Our target was the sulfur carrier subunit of a bacterial molybdopterin synthase, a small protein that helps build the molybdenum cofactor. The site combined a hydrophobic patch, neighbouring loops and the C-terminal tail.

The target sequence: MNVHVRLFATLSAYLPQPADGDSLTLVLDEGATVGQVMQLLQIPEDFPCLTVVNGRDAGPERVLADADVLTMFPPLAGGA

The starting antibody Fv: VH: DVQLQESGPSLVKPSQTLSLTCSVTGDSVSSRPWSWIRKFPGNRLEYMGYVDSSGKAKYNPSLKSRISITRDTSKNQYYLDLNSVTTEDTATYYCANAFLEYWGQGTLVTVSA VL: DIVLTQSPATLSVTPGNSVSLSCRASQSIENQLHWYQQKSHESPRLLIKFASTLESGIPSRFSGSGSGTDFTLSINSVETEDFGMYFCQQLYDAPTTFGGGTKLEIK

Backbone model:
């Protein structure tokens, strides 16, 4: 399945190659989760970020579907 | 439809703790991050912080030592506690999801002796 | 913190005319800017995401443009329900911050 991933601001440093700005399309196995995508991109599990799937907040356990848009950006408030 | 409703006192004395409740309907308090925002007299907005879907909170550094955001999943509510208030904490307080798509109606809290 | 400066502070317009509201950031924020409307006695309402993406349910007379440091909210043919406050918000760096607002009022 194909998932479009957008990494904004400082998170774009985790893109494997800077193509098309802050985004890429990943080919994933069926049933892949947001947390598994973070591991694939080498984003630390405890990295402070907010995660959105198709415009709605999502946790790392959220299961992705074909053509989903996963967006990640820095925390809104600050550090721990 | 997601709906949020603030509740709590409208008047708090200096040095006390301001405590507010946000009641969430149409969604679970554990399904997404939920936030508190305040609007001061003069229309200045401040993002105070949020509690994420795992129950961890993040705070604006300007409030870090004074603020606590917590939740109760069984009541589908989340809470703001702001310690040691002064008159400068007088504002309209809003609850919202972290990305500010859904807002409560707001509640005015006045800090006055 | 990133400072957002909105101008003008007050904008008077006759319904039917078009207007533009400015938001300027103290540093580049790429496209990480949202616009909100707040009418009297109401909560803020999200209008525009990421500088130019219209939120679902918002009339097409609203549009956003800009990137980097200079952003514009445009309203074509202002209607009477459009009067109120408009705020910009940056999501580039924590803490997320807001502009001081522009009041849109009837001329």
């Amino acid at each position: 399945m194909n998932v479009h991933v957008r990494l904004f601001a400082t998170l774009s440093a985790y893109l494997p190659q800077p193509a098309d700005g802050d985004s890429l399309t990943l080919v994933l196995d069926e049933g892949a989760t947001v947390g598994q995508v973070m591991q694939l991109l080498q984003i630390p599990e405890d990295f402070p970020c907010l995660t959105v799937v198709n415009g709605r907040d999502a946790g790392p356990e959220r299961v992705l579907a074909d053509a989903d848009v996963l967006t990640m950006f820095p925390p809104l408030a600050g550090g721990a | 439809d997601v709906q949020l409703q603030e509740s709590g006192p409208s008047l708090v004395k200096p040095s006390q703790t301001l405590s507010l409740t946000c009641s969430v309907t149409g969604d679970s308090v554990s399904s997404r991050p939920w936030s508190w925002i305040r609007k001061f007299p003069g229309n200045r907005l401040e993002y105070m912080g949020y509690v994420d879907s795992s129950g961890k909170a993040k705070y604006n550094p300007s409030l870090k030592s004074r603020i606590s955001i917590t939740r109760d999943t069984s009541k589908n509510q989340y809470y703001l506690d702001l310690n040691s208030v002064t008159t400068e904490d007088t504002a309209t307080y809003y609850c919202a999801n972290a990305f500010l798509e859904y807002w409560g109606q707001g509640t005015l809290v006045t800090v006055s002796a | 913190d990133i400072v957002l400066t909105q101008s003008p502070a007050t904008l008077s317009v006759t319904p039917g005319n078009s207007v533009s509201l400015s938001c300027r950031a103290s540093q580049s924020i790429e496209n990480q800017l949202h616009w909100y409307q707040q009418k009297s006695h109401e909560s803020p309402r999200l209008l525009i995401k990421f500088a130019s993406t219209l939120e679902s349910g918002i009339p097409s007379r609203f549009s956003g443009s800009g990137s980097g440091t200079d952003f514009t909210l445009s309203i074509n043919s202002v209607e009477t329900e459009d009067f109120g406050m408009y705020f910009c918000q940056q999501l580039y760096d924590a803490p997320t911050t807001f502009g001081g607002g522009t009041k849109l009022e009837i001329k």

We'll call the antibody's heavy chain HC and its light chain LC, numbering each sequentially. All structures and outcomes here were computed, and none was tested experimentally.

At the start, HC F99 in CDR-H3 lay against target L50, V52, F73 and L76. HC Y47 and Y50 met the tail at target L76 and A77, while LC Q32 and F50 rested on target F8. Each design was compared with the parent sequence, meaning the best one up to that point.

## Design 1: LC 92

We began in CDR-L3 with Y to Q at position 92 of the LC, where the tyrosine had rested against target A9. The design came out behind in the prediction, so the parent sequence stayed. It had no reliable docked arrangement, but glutamine may have been a poor substitute for a broad ring over a small nonpolar residue.

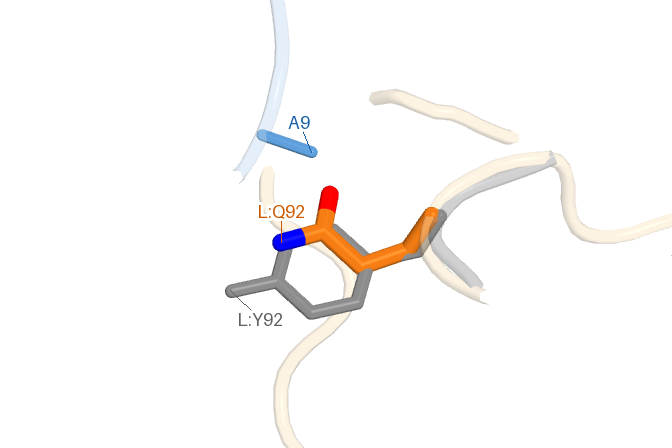
LC Y to Q at position 92 near target A9, overlaid on the parent sequence's pose, with the old side chain gray, the new one orange and the target blue. Only one of the repeated predictions is pictured each time, with dashes for its possible hydrogen bonds; some don't hold up in repeat predictions, and the text doesn't count them.

## Design 2: LC 91 and 92

Two LC swaps came together, L to I at position 91 and Y to N at position 92. The leucine had grazed target P74 and L76, and the tyrosine had covered target A9. Predicted binding was weaker, and both were dropped. With the placement uncertain, we couldn't separate the effects of altered branching and a missing ring.

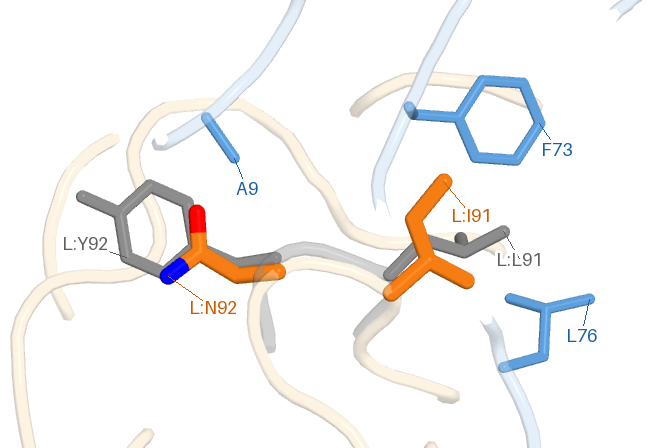
LC L to I at position 91 and Y to N at position 92, with target A9, F73 and L76.

## Design 3: HC 50 and LC 92

This design combined Y to A at position 50 of the HC, in CDR-H2, with Y to D at position 92 of the LC. Those tyrosines had met target L76 and A77, and target A9, respectively. It was a poorer predicted binder and was set aside. No dependable pose emerged, though losing either ring could have exposed nonpolar surface.

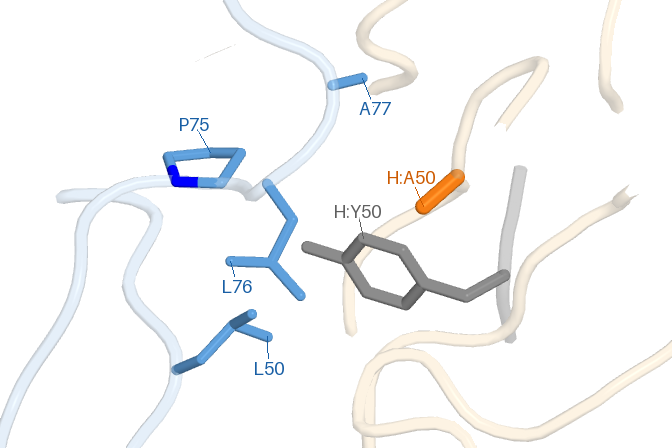
HC Y to A at position 50, with target L50, P75, L76 and A77.

## Design 4: HC 98

In CDR-H3, the swap was A to I at position 98 of the HC. The alanine, next to HC F99, had only brushed target L76. The modelled interaction got weaker, leaving the parent sequence in place. The complex was too uncertain to read, but a bulky, branched side chain may have crowded the loop.

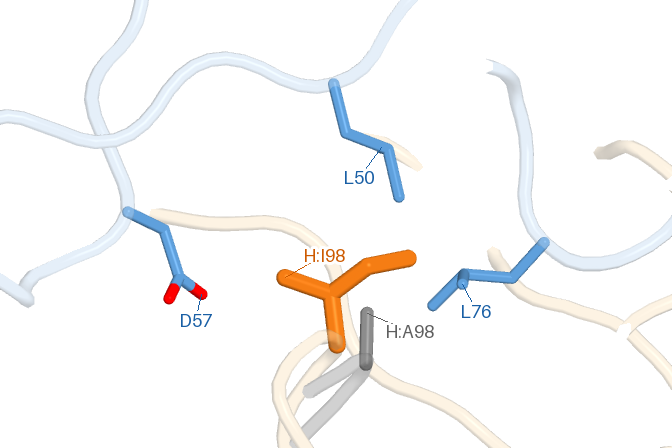
HC A to I at position 98, overlaid on the parent sequence's pose, with target L50, D57 and L76.

## Design 5: HC 33 and 58

Next came two HC swaps, P to A at position 33 in CDR-H1 and K to Q at position 58 in CDR-H2. The proline had leaned on target L50 and D57, and the lysine had skimmed the tail from target A77 to A80.

The pair came out ahead in the prediction and became the parent sequence. HC A33 made a backbone hydrogen bond to target D57, plausibly because alanine has the amide hydrogen that proline lacks. HC Q58 settled against target P48 and A77, and LC A94 also reached target A77. Either swap, or both, could have supplied the gain.

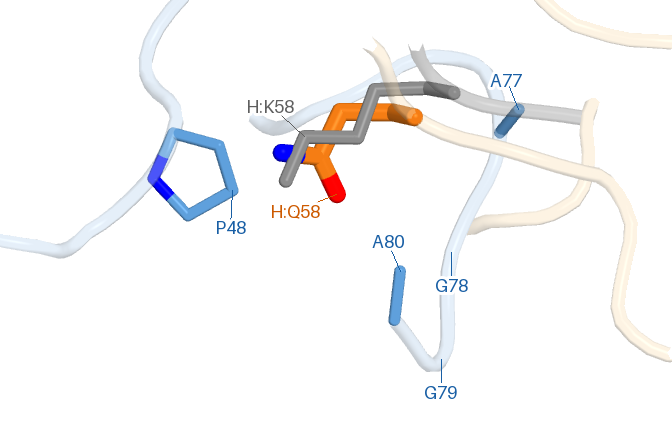
HC K to Q at position 58, with target P48 and the tail from A77 to A80.

## Design 6: LC 92

On this new background, Y to Q at position 92 of the LC was tried again. The tyrosine now covered both target A9 and T10. The swap was predicted to weaken binding and was not kept. Glutamine hardly reached target A9, and contacts from LC Q32 to target A9 and HC Q58 to target A77 disappeared, although LC P95 gained one with target A77. The ring's breadth probably mattered, which fit every replacement tried here.

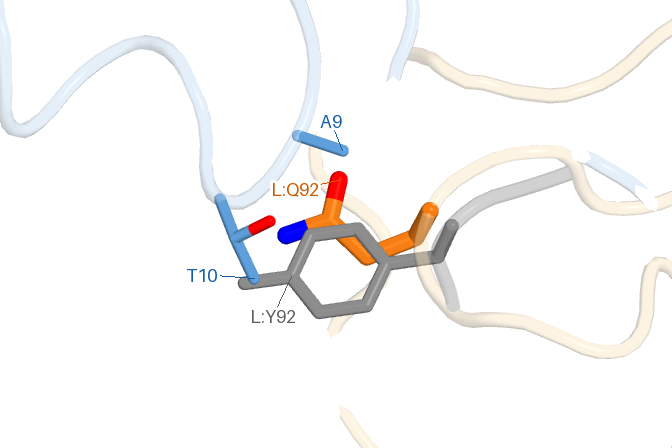
LC Y to Q at position 92, with target A9 and T10.

## Design 7: LC 96

Further along CDR-L3 came T to L at position 96 of the LC. The threonine had nestled against target L76, with a hydrogen bond between their backbones. Predicted binding was weaker, so threonine stayed. Leucine preserved both interactions, but its surroundings shifted: LC L91 moved from target L76 to F73, and HC Q58 and P61 lost hold of the tail while LC A94 and P95 gained contacts there. A more hydrophobic side chain may have disturbed the tail's seating.

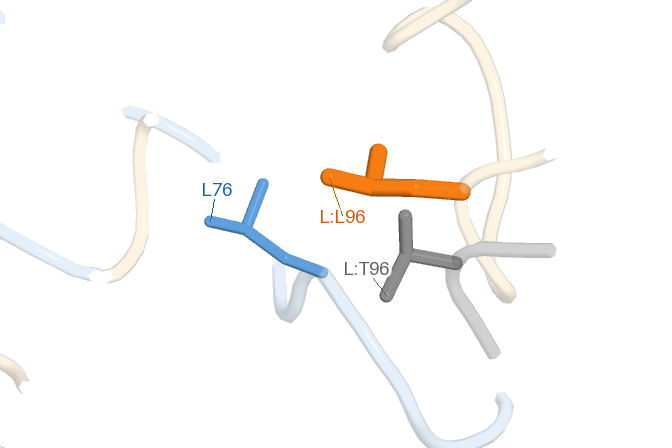
LC T to L at position 96, with target L76.

## Design 8: HC 31

In CDR-H1, we had S to A at position 31 of the HC, where serine had lightly touched target R56 and D57. The prediction was essentially unchanged, and the parent sequence stood. Alanine still grazed target D57, suggesting that the hydroxyl had contributed little at this edge.

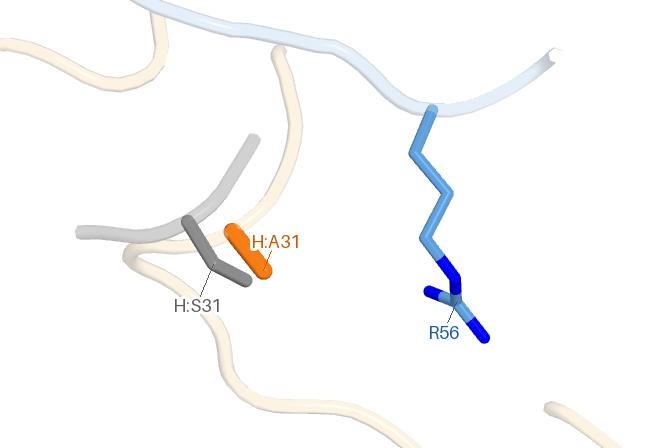
HC S to A at position 31, with target R56.

## Design 9: HC 50 and LC 94

Here Y to R at position 50 of the HC accompanied A to P at position 94 of the LC, in CDR-L3. The tyrosine had spanned target L50, P75, L76 and A77, and the alanine had met target A77. The design came out far behind in the prediction and was discarded. It lacked a trustworthy pose. A charge on nonpolar surface or a constrained loop could each have been responsible.

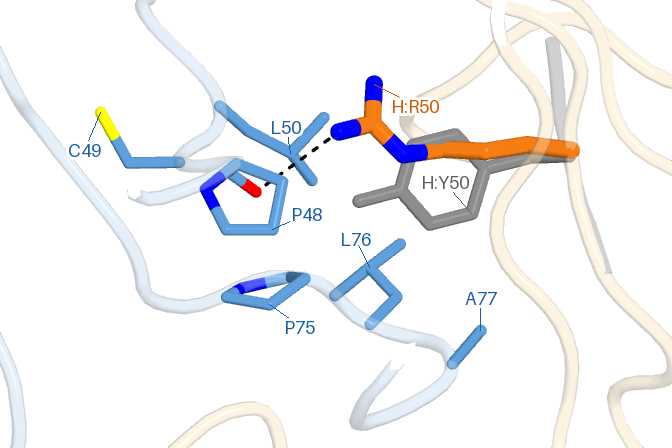
HC Y to R at position 50, with target P48, L50 and P75 to A77.

## Design 10: HC 50

That same tyrosine, bridging target L50 and the tail, was then changed alone: Y to M at position 50 of the HC. The modelled interaction got weaker, and tyrosine was retained. Methionine held only target L50, while HC Q58 slid from target A77 to P75 and LC A94 lost target A77. Hydrophobicity alone apparently wasn't enough, and the alanine and arginine designs were also consistent with a need for the ring.

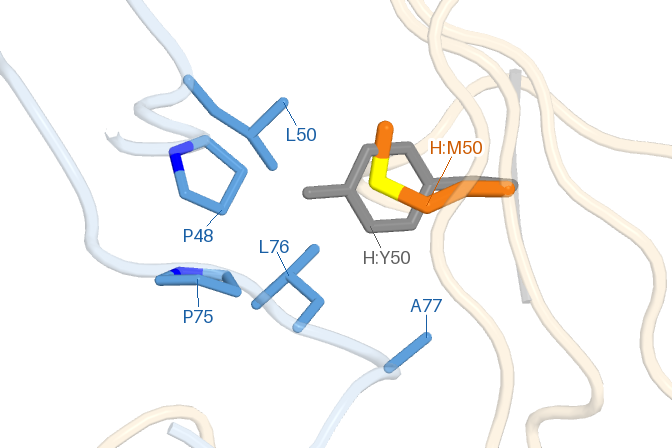
HC Y to M at position 50, with target P48, L50 and P75 to A77.

## Design 11: HC 32 and LC 94

This design paired R to N at position 32 of the HC with A to I at position 94 of the LC. The CDR-H1 arginine had lain against target D57, close to the like charge of target R56, and the alanine against target A77. It was a much poorer predicted binder, so neither swap survived. Its docking was uncertain. Any relief from charge repulsion may have been outweighed by lost contact with target D57 or by crowding at the tail.

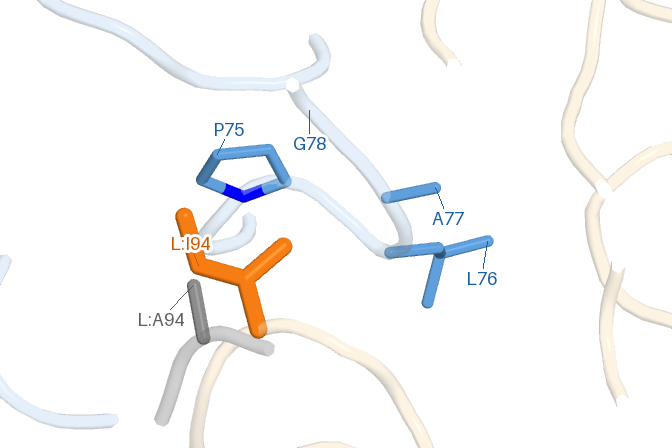
LC A to I at position 94, with target P75 to G78.

## Design 12: HC 53

In CDR-H2, the swap was S to V at position 53 of the HC. The serine had made only glancing contact with target A58 and G59. Predicted binding was much stronger, and this became the parent sequence. Valine fitted against target D57 and A58, so its methyl groups probably filled space that serine had left open. Even a loop carrying charges offered useful surface for packing.

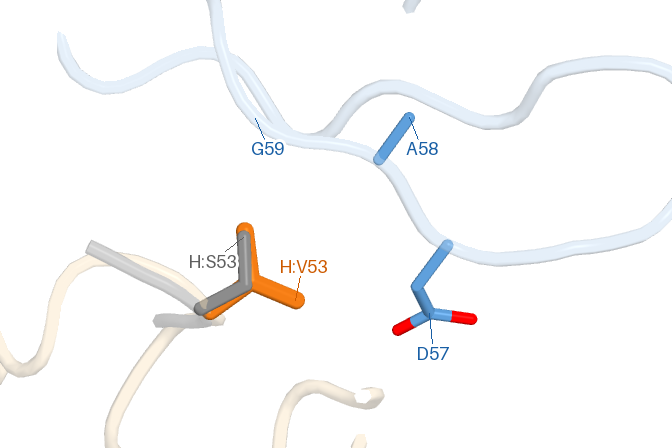
HC S to V at position 53, with target D57, A58 and G59.

## Design 13: LC 95

Back in CDR-L3 came P to E at position 95 of the LC, where proline had brushed target L76 and A77. The design came out level in the prediction and wasn't adopted. Glutamate hydrogen-bonded to the backbone of target G78, and HC Y50 to that of target P48. However, HC Q58 lost target A77, and LC A94 shifted from there to target P75, so gains and losses may have cancelled.

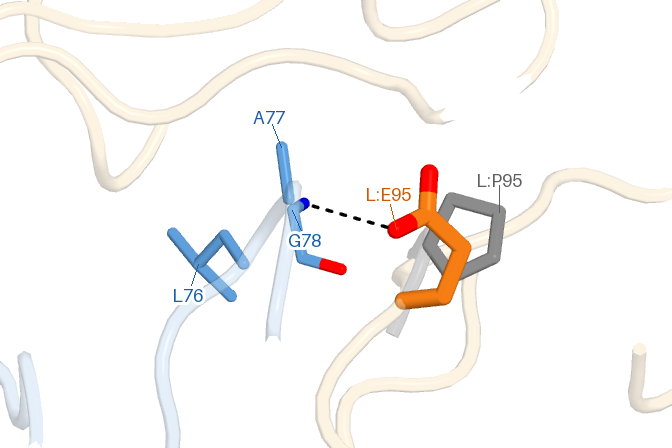
LC P to E at position 95, with target L76, A77 and G78.

## Design 14: HC 59

The next swap was Y to E at position 59 of the HC, a CDR-H2 residue whose backbone hydrogen-bonded to that of target G78. Predicted binding held about steady, and the parent sequence remained. The bond persisted, presumably because it didn't depend on the side chain. Nearby, HC Y50 gained a hydrogen bond to the backbone of target L76, while HC Q58 lost target A77.

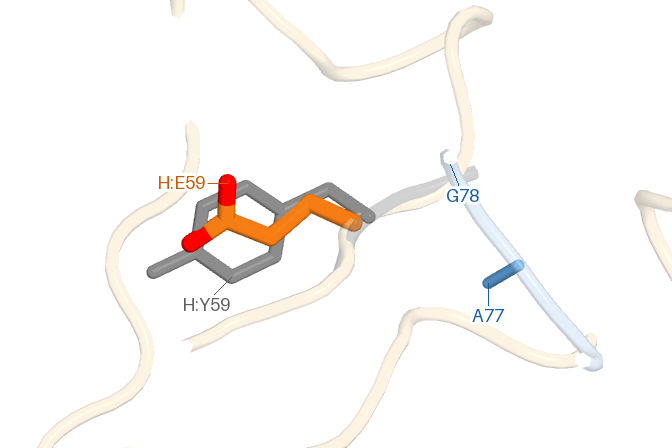
HC Y to E at position 59, with target A77 and G78.

## Design 15: HC 58 and LC 96

We then had Q to Y at position 58 of the HC and T to V at position 96 of the LC. Glutamine had touched target P48 and A77, while threonine had held target L76 through packing and a backbone bond.

Together they were predicted to weaken binding, and both were dropped. The tyrosine reached only target P48. Valine kept threonine's contacts, but LC L91 again moved from target L76 to F73. Since valine is about threonine's size, that shift could reflect the missing hydroxyl, though neither swap was isolated.

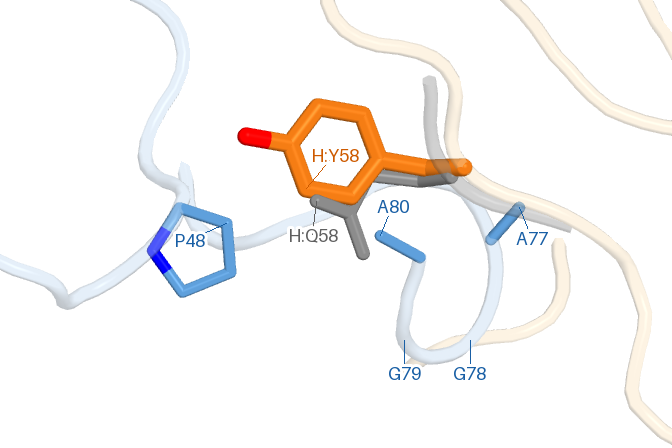
HC Q to Y at position 58, with target P48 and A77 to A80.

## Design 16: HC 53 and LC 32

This design combined V to S at position 53 of the HC with Q to F at position 32 of the LC, in CDR-L1. Valine had sat against target D57 and A58, and glutamine against target F8 and A9.

The modelled interaction got much weaker, so the parent sequence stayed. Serine traded the packing for a hydrogen bond to the backbone of target G59, while phenylalanine touched the same residues as glutamine. Given design 12, losing valine was the likely main cost, with phenylalanine's effect unresolved.

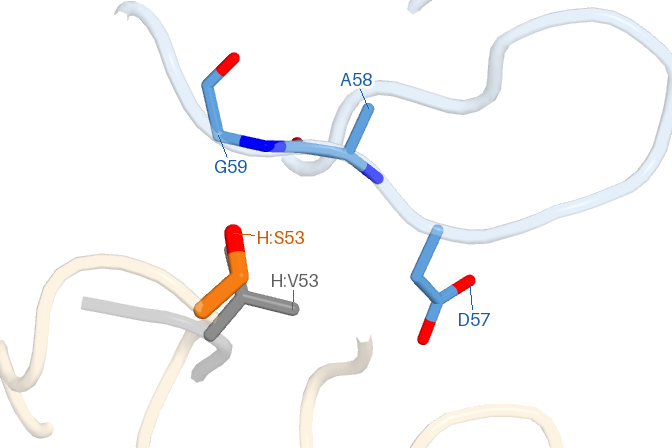
HC V to S at position 53, with target D57, A58 and G59.

## Design 17: LC 91

In CDR-L3, the swap was L to F at position 91 of the LC, where leucine had pressed against target L76. The design was a poorer predicted binder and was not kept. Phenylalanine only skimmed target F73 and L76, suggesting that its rigid ring fitted the space less well.

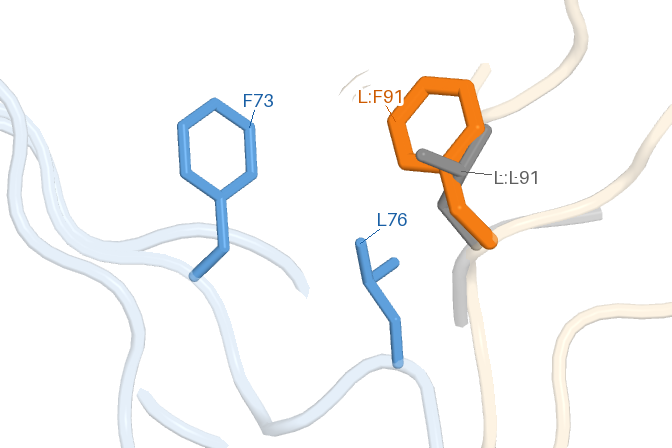
LC L to F at position 91, with target F73 and L76.

## What the target wanted

The best overall was design 12, a much better predicted binder than the start, with a confidently modelled interface. It carried three HC swaps: P to A at position 33, S to V at position 53 and K to Q at position 58.

Its sequence: VH: DVQLQESGPSLVKPSQTLSLTCSVTGDSVSSRAWSWIRKFPGNRLEYMGYVDVSGKAQYNPSLKSRISITRDTSKNQYYLDLNSVTTEDTATYYCANAFLEYWGQGTLVTVSA VL: DIVLTQSPATLSVTPGNSVSLSCRASQSIENQLHWYQQKSHESPRLLIKFASTLESGIPSRFSGSGSGTDFTLSINSVETEDFGMYFCQQLYDAPTTFGGGTKLEIK

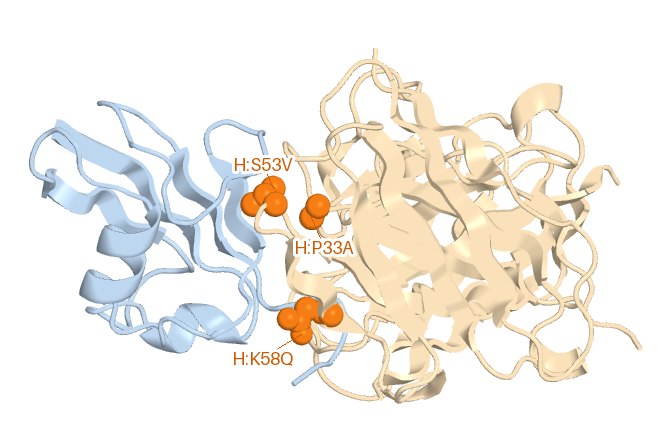
The final complex, with the target pale blue, the binder pale orange and side chains that differ from the start as orange spheres.

The predictions favored a core of broad aromatic contacts. HC F99, never varied, covered target L50, V52, F73 and L76. HC Y50 bridged target L50 and the tail, and LC Y92 covered target A9 and T10. Every design replacing either tyrosine fell behind.

Along the tail, they favored keeping LC L91 and T96 against target L76, little LC A94 beside target A77, and HC Q58 between target P48 and A77. Backbone hydrogen bonds from LC T96 and HC Y59 pinned target L76 and G78.

At the loop bearing target D57, the clearest preference was a compact nonpolar valine at HC 53. HC A33 added a backbone bond there, and HC D27 formed a salt bridge with target R56.

HC 31, HC 59 and LC 95 tolerated the swaps tried, without benefit. The predictions argued against giving up those tyrosine rings, adding bulk at HC 98, LC 91 or LC 96, and trading close packing for an extra hydrogen bond.